# Editing a minibinder against a CoA-binding domain-containing protein

The target is a bacterial CoA-binding domain-containing protein.

Target sequence: METVAVLGASPKRERYSHQAIMLLQKHGHRVIPVNPGHDMIDGIAVARSLSMISEAVDTVTVYVAPAHLDSQLGALKTLQPRRVIFNPGAEHPEAMRALAAQGIAVEAACTLVMLRTGQYDQD

Starting binder sequence: QLSIEEQLRQLEADYQLMLAQIAEAQEEEEDDTEEERREKRRMVRRFKRMRRREYERMRRELRRELRRERRR

The predicted pose of the binder on its target:
């Protein structure tokens, strides 16, 4: 399956980024939660930033506000995921253009919907 | 495989879930400046319009397919 970074991961069960972690794991993916304020979420070790990830990442799914993405855009370009998904409310047109210029696939989509509908694994 | 009617119901549920996520994203953070709040609101409105257009397009396609299916 994939290695997936969840940028803006939350330990609060009511948050959609937390629900995304749970559903990604249920689908058999390796999940790296990314949040500067936490060390662990539900027993999963948390990376404080994208630059702290030392393994290849297939997908980054973005739940942070656009202003918070700006500080990690360089790390995101360096990471070179195959795909970046911008969830509803996290869309960042300038970052999406910059990532696409790097050859990274970008989508404005709901990760939870993609997983439920079988669209997550489509080429 | 879902029937076309089931696909229409699922499309509506997914659209509502997307709207709920946008509402969550609109929640103010304590350290946001007023300019950051205004920009956030503009971006949210833009992407809500885009999502609605996508939803309406997909709904029209499914309804058209349903009409074809019923003509057989």
């Amino acid at each position: 399956m994939e290695t997936v970074a969840v940028l803006g991961a939350s330990p609060k069960r009511e948050r959609y980024s937390h629900q995304a972690i749970m559903l990604l794991q249920k689908h058999g993916h390796r999940v790296i939660p990314v949040n500067p304020g936490h060390d662990m979420i539900d027993g999963i070790a948390v990376a404080r930033s994208l630059s702290m990830i030392s393994e290849a990442v297939d997908t980054v799914t973005v739940y942070v506000a656009p202003a918070h993405l700006d500080s990690q855009l360089g790390a995101l370009k360096t990471l070179q995921p195959r795909r970046v998904i911008f969830n509803p409310g996290a869309e960042h047109p300038e970052a999406m253009r910059a990532l696409a210029a790097q050859g990274i696939a970008v989508e404005a989509a709901c990760t939870l919907v993609m997983l439920r509908t079988g669209q997550y694994d489509q080429d | 495989q879902l029937s076309i009617e089931e696909q229409l119901r699922q499309l509506e549920a997914d659209y509502q879930l997307m709207l709920a996520q946008i509402a969550e994203a609109q929640e103010e953070e304590e350290d946001d400046t007023e300019e950051e709040r205004r920009e956030k609101r503009r971006m949210v409105r833009r992407f809500k319009r885009m999502r609605r257009r996508e939803y309406e397009r997909m709904r029209r396609e499914l309804r058209r397919e349903l009409r074809r299916e019923r003509r057989r």

All structures and changes in binding described here are computed predictions, and none has been checked by experiment.

## R51V

What happens when Arg51, in the binder's second helix, becomes valine?

Prediction: The modelled interface deteriorates. Arg51 forms a salt bridge with target Glu91 and a hydrogen bond to the backbone of target Ala108. Valine is short and its side chain can make neither, which may be why the variant cannot be placed reliably on the target. The starting design remains the template, the best design so far and the one edited next.

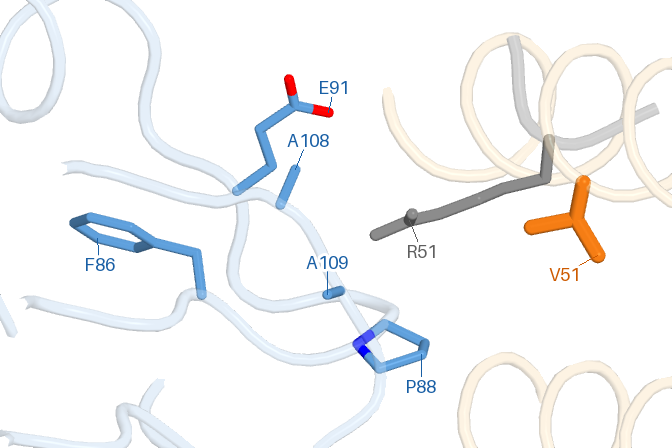
R51V near target Glu91 and Ala108, with the old side chain gray, the new one orange and target residues blue. In every panel, a dashed line is a polar contact in that particular model; only those that persist from model to model count as bonds in the text.

## L17Y, Q21F and A25K

How does the first helix take tyrosine at 17, phenylalanine at 21 and lysine at 25 together?

Prediction: This variant is a poorer predicted binder and is set aside. In the template, Leu17 lies against target Tyr16 and Cys110, Gln21 against target Tyr16 and Pro88, and Ala25 against target Gly89. The larger replacements may crowd this surface, but their placement is uncertain and no single edit can be blamed.

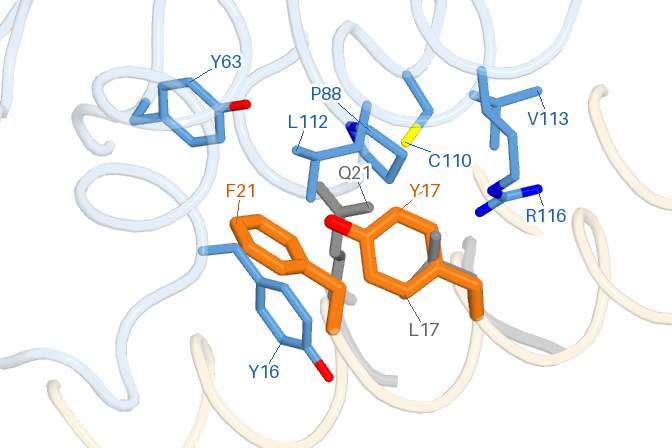
L17Y and Q21F laid onto the template's pose, near target Tyr16, Pro88 and Cys110.

## D14V

What if Asp14, in the binder's first helix, gives way to valine?

Prediction: Predicted binding is stronger, and D14V enters the template. Val14 keeps the contact with target Val113 but gives up a salt bridge to target Arg116. A nonpolar neighbour may suit Val113 better than a charge that prefers water. Elsewhere, binder Gln26 gains a hydrogen bond to the backbone of target Gly89, which binder Phe47 now also touches, so the benefit need not be purely local.

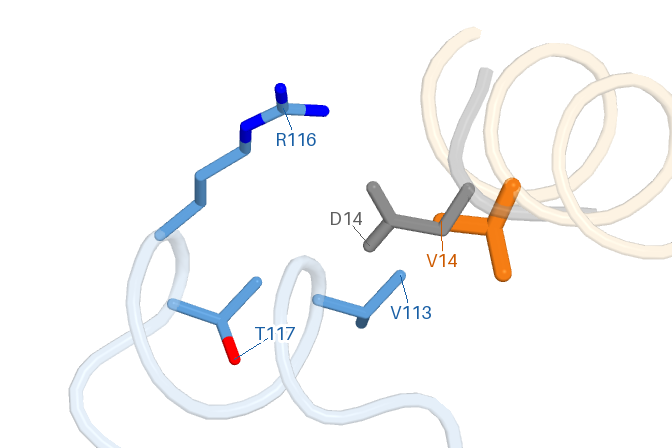
D14V beside target Val113 and Arg116.

## Q26H

How does histidine compare with glutamine at binder position 26, at the end of the first helix?

Prediction: The modelled interface improves. His26 preserves the hydrogen bond to the backbone of target Gly89 and adds packing against target Ala65. Its ring seems to supply both a polar group and a flat contact surface. The template now carries D14V and Q26H.

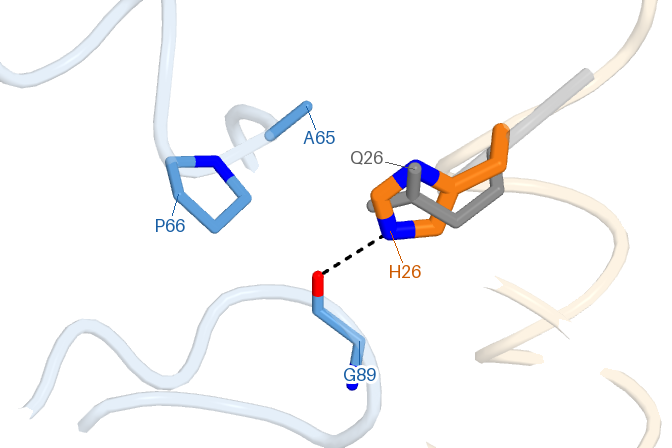
Q26H with target Ala65, Pro66 and Gly89.

## F47H

What does histidine do in place of Phe47 on the binder's second helix?

Prediction: The edit is predicted to weaken binding, so Phe47 stays. Phenylalanine covers target Pro66, Gly89 and Glu91, whereas histidine reaches only Glu91, and binder His26 loses touch with target Ala65. The smaller, more polar ring is probably a poorer match for this proline and glycine surface.

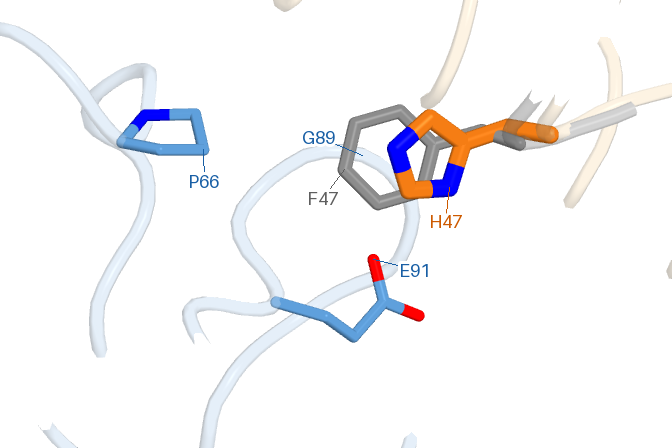
F47H facing target Pro66, Gly89 and Glu91.

## M50F

One turn further along the binder, what follows from changing Met50 to phenylalanine?

Prediction: Predicted binding is about the same. Neither side chain holds a lasting contact with the target, so the ring apparently has little to act on. The template keeps Met50.

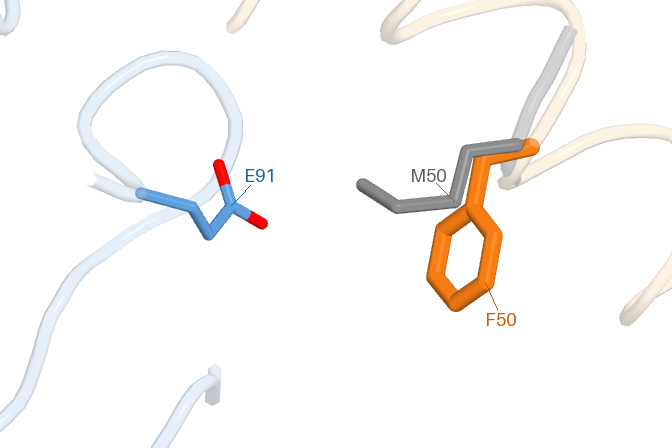
M50F with target Glu91.

## F47M

Suppose binder Phe47 becomes methionine: how does the design fare?

Prediction: The modelled interface is about as good as before, and the edit is not adopted. Met47 touches target Gly89 but not Pro66 or Glu91, and binder His26 again parts from target Ala65. Since these losses cost so little, nonpolar character may matter more here than any particular contact.

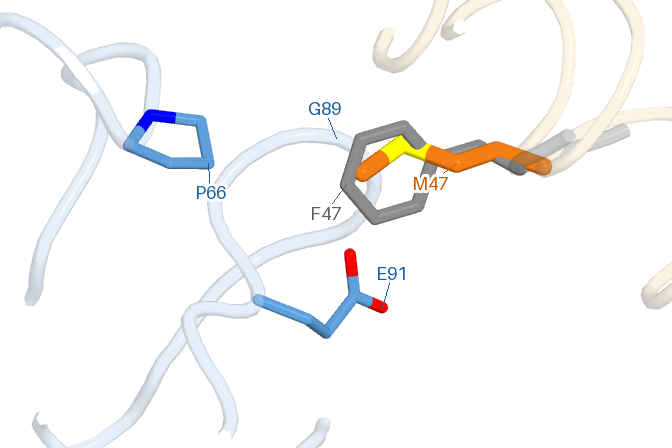
F47M near target Pro66, Gly89 and Glu91.

## E24Y

What is the effect of tyrosine in place of Glu24, in the binder's first helix?

Prediction: Predicted binding is far weaker, and the variant is dropped. Glu24 rests against target Arg15 and Tyr16, pairing with the charge of the first and hydrogen bonding to the backbone of the second. A bulky, neutral ring is unlikely to reproduce that arrangement, and no dependable binding mode emerges.

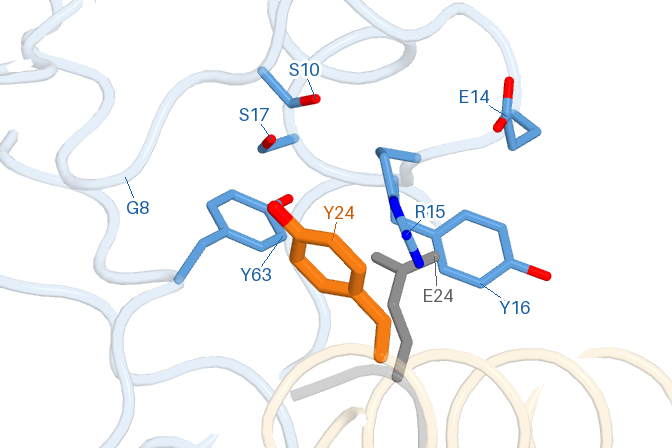
E24Y among target Glu14, Arg15, Tyr16 and Tyr63.

## E24W

And what if binder Glu24 becomes tryptophan?

Prediction: The modelled interface deteriorates sharply. Trp24 lies against target Glu14, Arg15 and Tyr16, and binder Gln21 gains a contact with target Tyr63, but the salt bridge and backbone hydrogen bond are gone. Broader packing apparently cannot replace those polar interactions. The template is unchanged.

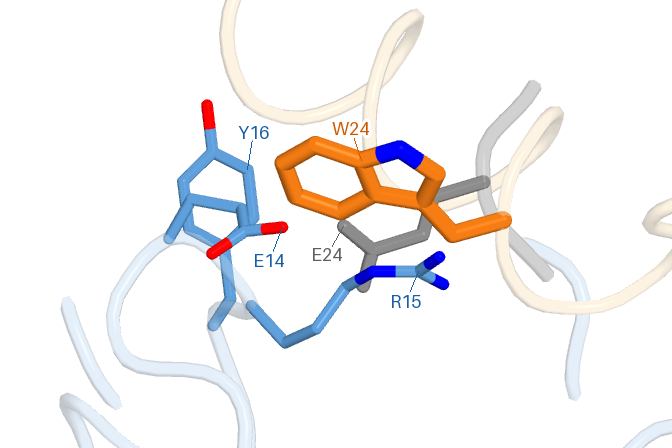
E24W beside target Glu14, Arg15 and Tyr16.

## E24N

How does a small polar residue, asparagine, do at the same position?

Prediction: This is a much poorer predicted binder, with no trustworthy placement on the target. Asparagine can form hydrogen bonds, but it is neutral and shorter than glutamate. Together with the aromatic variants, this suggests that the site at target Arg15 and Tyr16 depends on glutamate's charge, reach or both. Binder Glu24 stays.

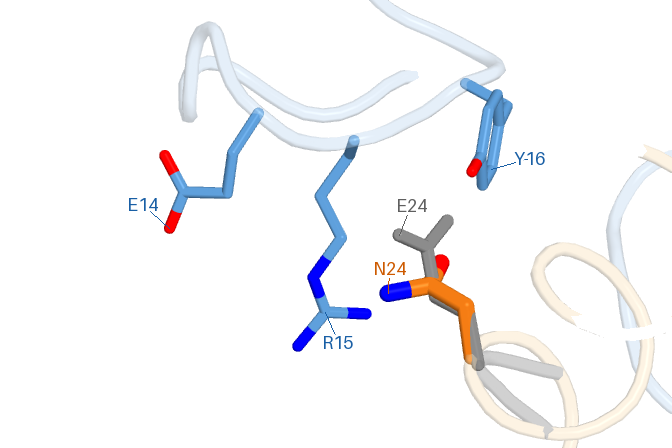
E24N with target Glu14, Arg15 and Tyr16.

## M18Q

What changes when Met18, in the binder's first helix, becomes glutamine?

Prediction: Predicted binding holds roughly steady. Both residues sit against target Pro88, so a neutral, flexible chain of similar length seems sufficient, even with a polar tip. The template retains Met18.

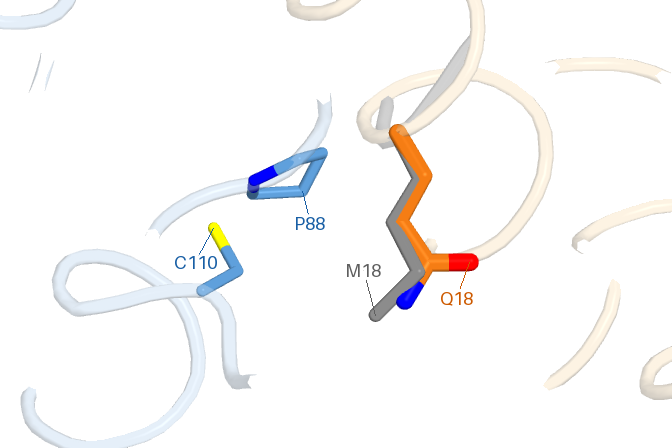
M18Q near target Pro88 and Cys110.

## F47K

How does the design respond to lysine in place of binder Phe47?

Prediction: Predicted binding is weaker, and the edit is discarded. Lys47 makes a salt bridge with target Glu91 and a hydrogen bond to the backbone of target Gly89. However, the ring's packing is lost, as is the contact of binder His26 with target Ala65. With methionine tolerated and histidine disfavored, the position appears to prefer nonpolar cover to new polar bonds.

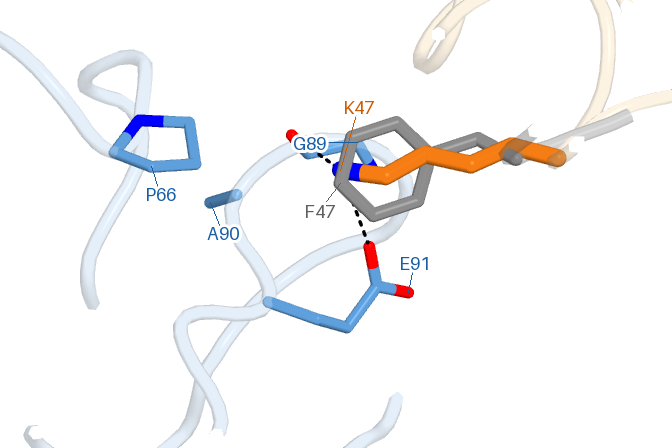
F47K facing target Pro66, Gly89 and Glu91.

## Q21A

What comes of shortening Gln21, in the binder's first helix, to alanine?

Prediction: The edit is predicted to weaken binding greatly. Gln21 spans target Tyr16 and Pro88, linking separate stretches of the target chain. A methyl group is probably too short for that job, and the variant's position on the target becomes uncertain. The template keeps Gln21.

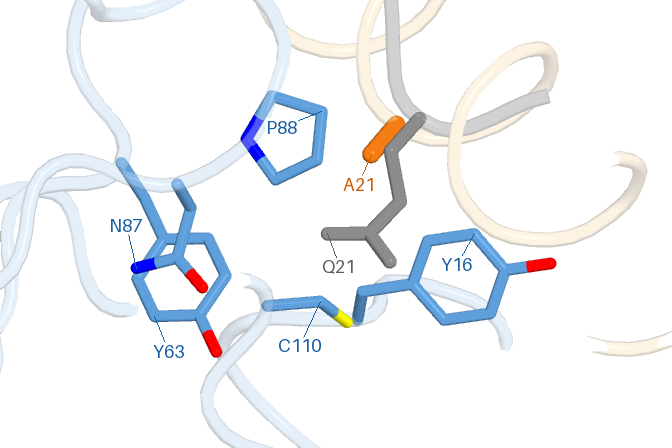
Q21A with target Tyr16, Tyr63 and Pro88.

## M18R

What if binder Met18 is exchanged for arginine?

Prediction: The variant is a poorer predicted binder and is not kept. Arg18 still touches target Pro88, and binder His26 gains packing against target Gly89, so the contacts do not explain the result. Because glutamine is tolerated, arginine's charge or extra length may be responsible.

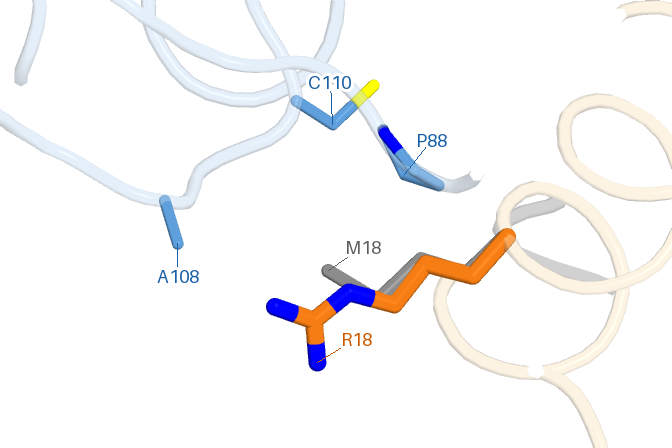
M18R near target Pro88, Ala108 and Cys110.

## H26F

How does phenylalanine compare with the template's His26?

Prediction: The modelled interface deteriorates, so His26 remains. Phe26 spreads over target Ala65, Pro66 and Gly89, but its ring cannot form the hydrogen bond to the Gly89 backbone. That bond seems to be worth more than the added packing.

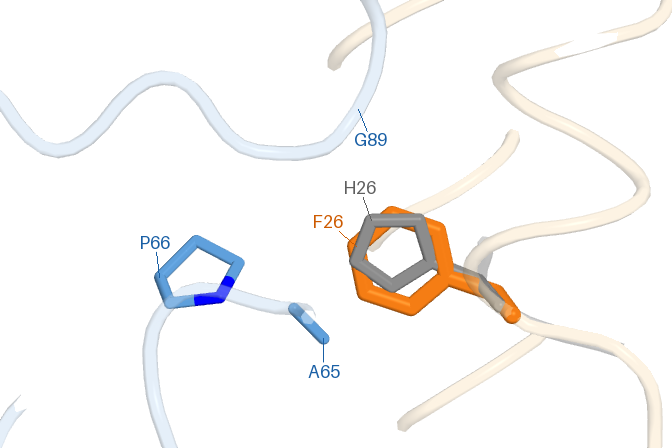
H26F beside target Ala65, Pro66 and Gly89.

## A20Y

What happens when Ala20, in the binder's first helix, grows into tyrosine?

Prediction: Predicted binding is much weaker, and Ala20 stays. Either residue meets target Tyr16, and binder Leu17 picks up a contact with target Cys110. Nothing in these contacts accounts for so large a loss, although a big ring may be hard to accommodate where a methyl group already reaches the target.

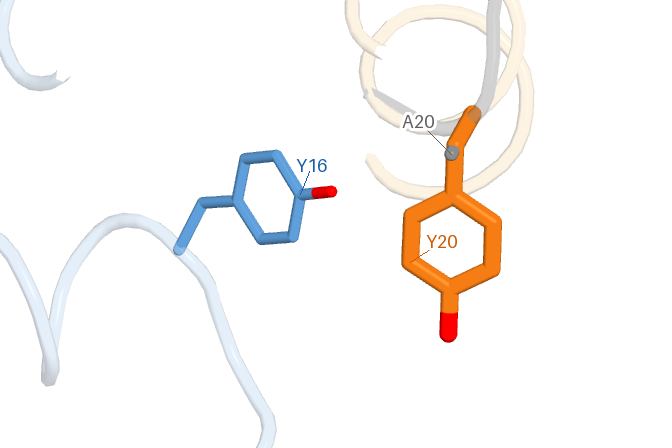
A20Y next to target Tyr16.

## I22V, A25M and R51W

How does the binder take valine at 22 and methionine at 25 in its first helix, together with tryptophan at 51 in its second?

Prediction: The combination is predicted to strengthen binding, and all three edits join the template. Where binder Ala25 touches only target Gly89, Met25 also reaches Tyr63, Val64, Ala65 and Ala90. Binder Val22 keeps isoleucine's contact with target Pro88 but not with Gly89. Binder Trp51 trades arginine's salt bridge to target Glu91 for a hydrogen bond, and lies against both Glu91 and Pro88. Binder Met50 now meets target Glu91 too.

Methionine plausibly fills space between two target loops, while tryptophan, unlike valine at 51, has the reach and the donor group to engage target Glu91. None of these edits is tested alone, so the credit belongs to the set.

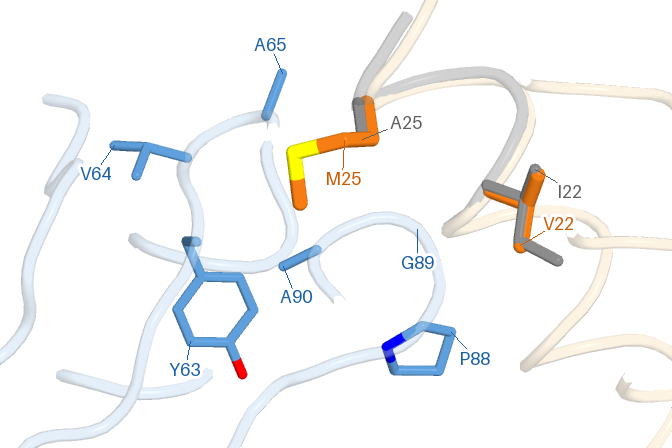
A25M and I22V with target Tyr63, Val64, Ala65, Pro88, Gly89 and Ala90.

## V14N, M18Q and R71N

What do asparagine at 14 and glutamine at 18 do alongside asparagine at 71, near the end of the binder's second helix?

Prediction: Predicted binding is essentially unchanged, and the template stands. Binder Asn14 still touches target Val113, binder Gln18 keeps target Pro88 but loses Cys110, and position 71 has no persistent contact either way. Binder Trp51 shifts its packing from target Glu91 to Ala109, while binder His26 and Phe47 lose target Ala65 and Pro66, respectively. The tolerance of Asn14 hints that shedding aspartate's charge matters more than being nonpolar, though the accompanying edits leave this uncertain.

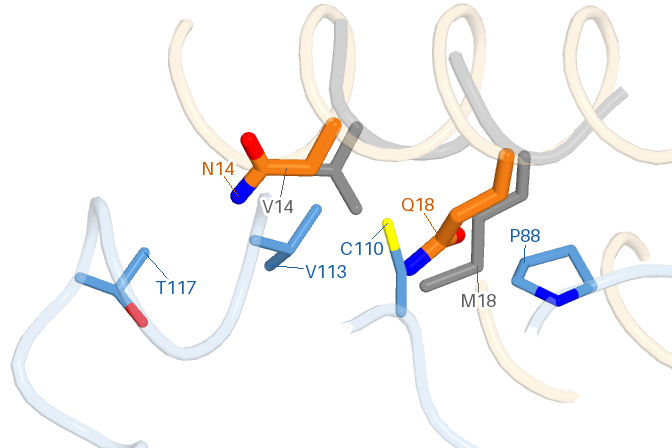
M18Q and V14N near target Pro88, Cys110 and Val113.

## D14V, I22V, A25M, Q26H and R51W together

The best design overall carries these five edits. It is a far better predicted binder than the starting design, and its interface is modelled with confidence.

Final binder sequence: QLSIEEQLRQLEAVYQLMLAQVAEMHEEEEDDTEEERREKRRMVRRFKRMWRREYERMRRELRRELRRERRR

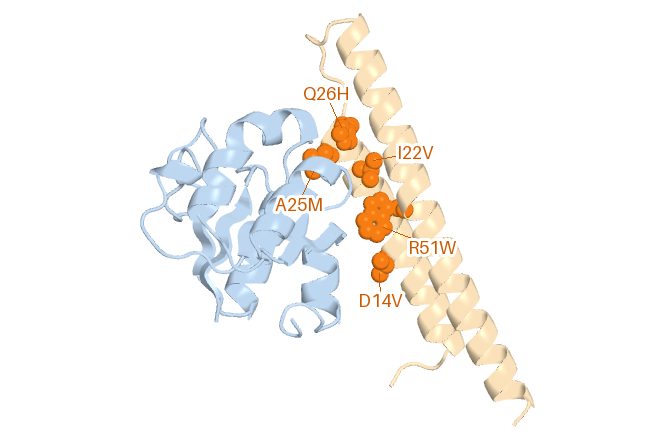
The whole final complex, with the target pale blue, the binder pale orange and side chains that differ from the start as orange spheres.

What, then, does this target want from a binder? Around target Arg15 and Tyr16, the predictions favor keeping binder Glu24, Gln21 and the small Ala20, where every single edit tried is very costly. In the final model, Glu24 retains its packing and backbone hydrogen bond, while the salt bridge to target Arg15 comes from binder Glu27. Binder Leu17 adds cover on target Tyr16.

Across the target loops that hold Ala65 and Gly89, they favor nonpolar packing combined with well-placed hydrogen bonds. On the binder, that means histidine at 26, phenylalanine or methionine at 47, and Val22, Met25 and Trp51 as a group. Uncharged side chains suit position 14, against target Val113, and position 18, against target Pro88.

The predictions argue against replacing binder Glu24, trimming Gln21, or combining L17Y, Q21F and A25K. They also disfavor arginine at 18, tyrosine at 20, phenylalanine at 26, histidine or lysine at 47, and valine at 51. An added salt bridge or wider packing does not by itself improve predicted binding, because what the old side chain supplies can matter more.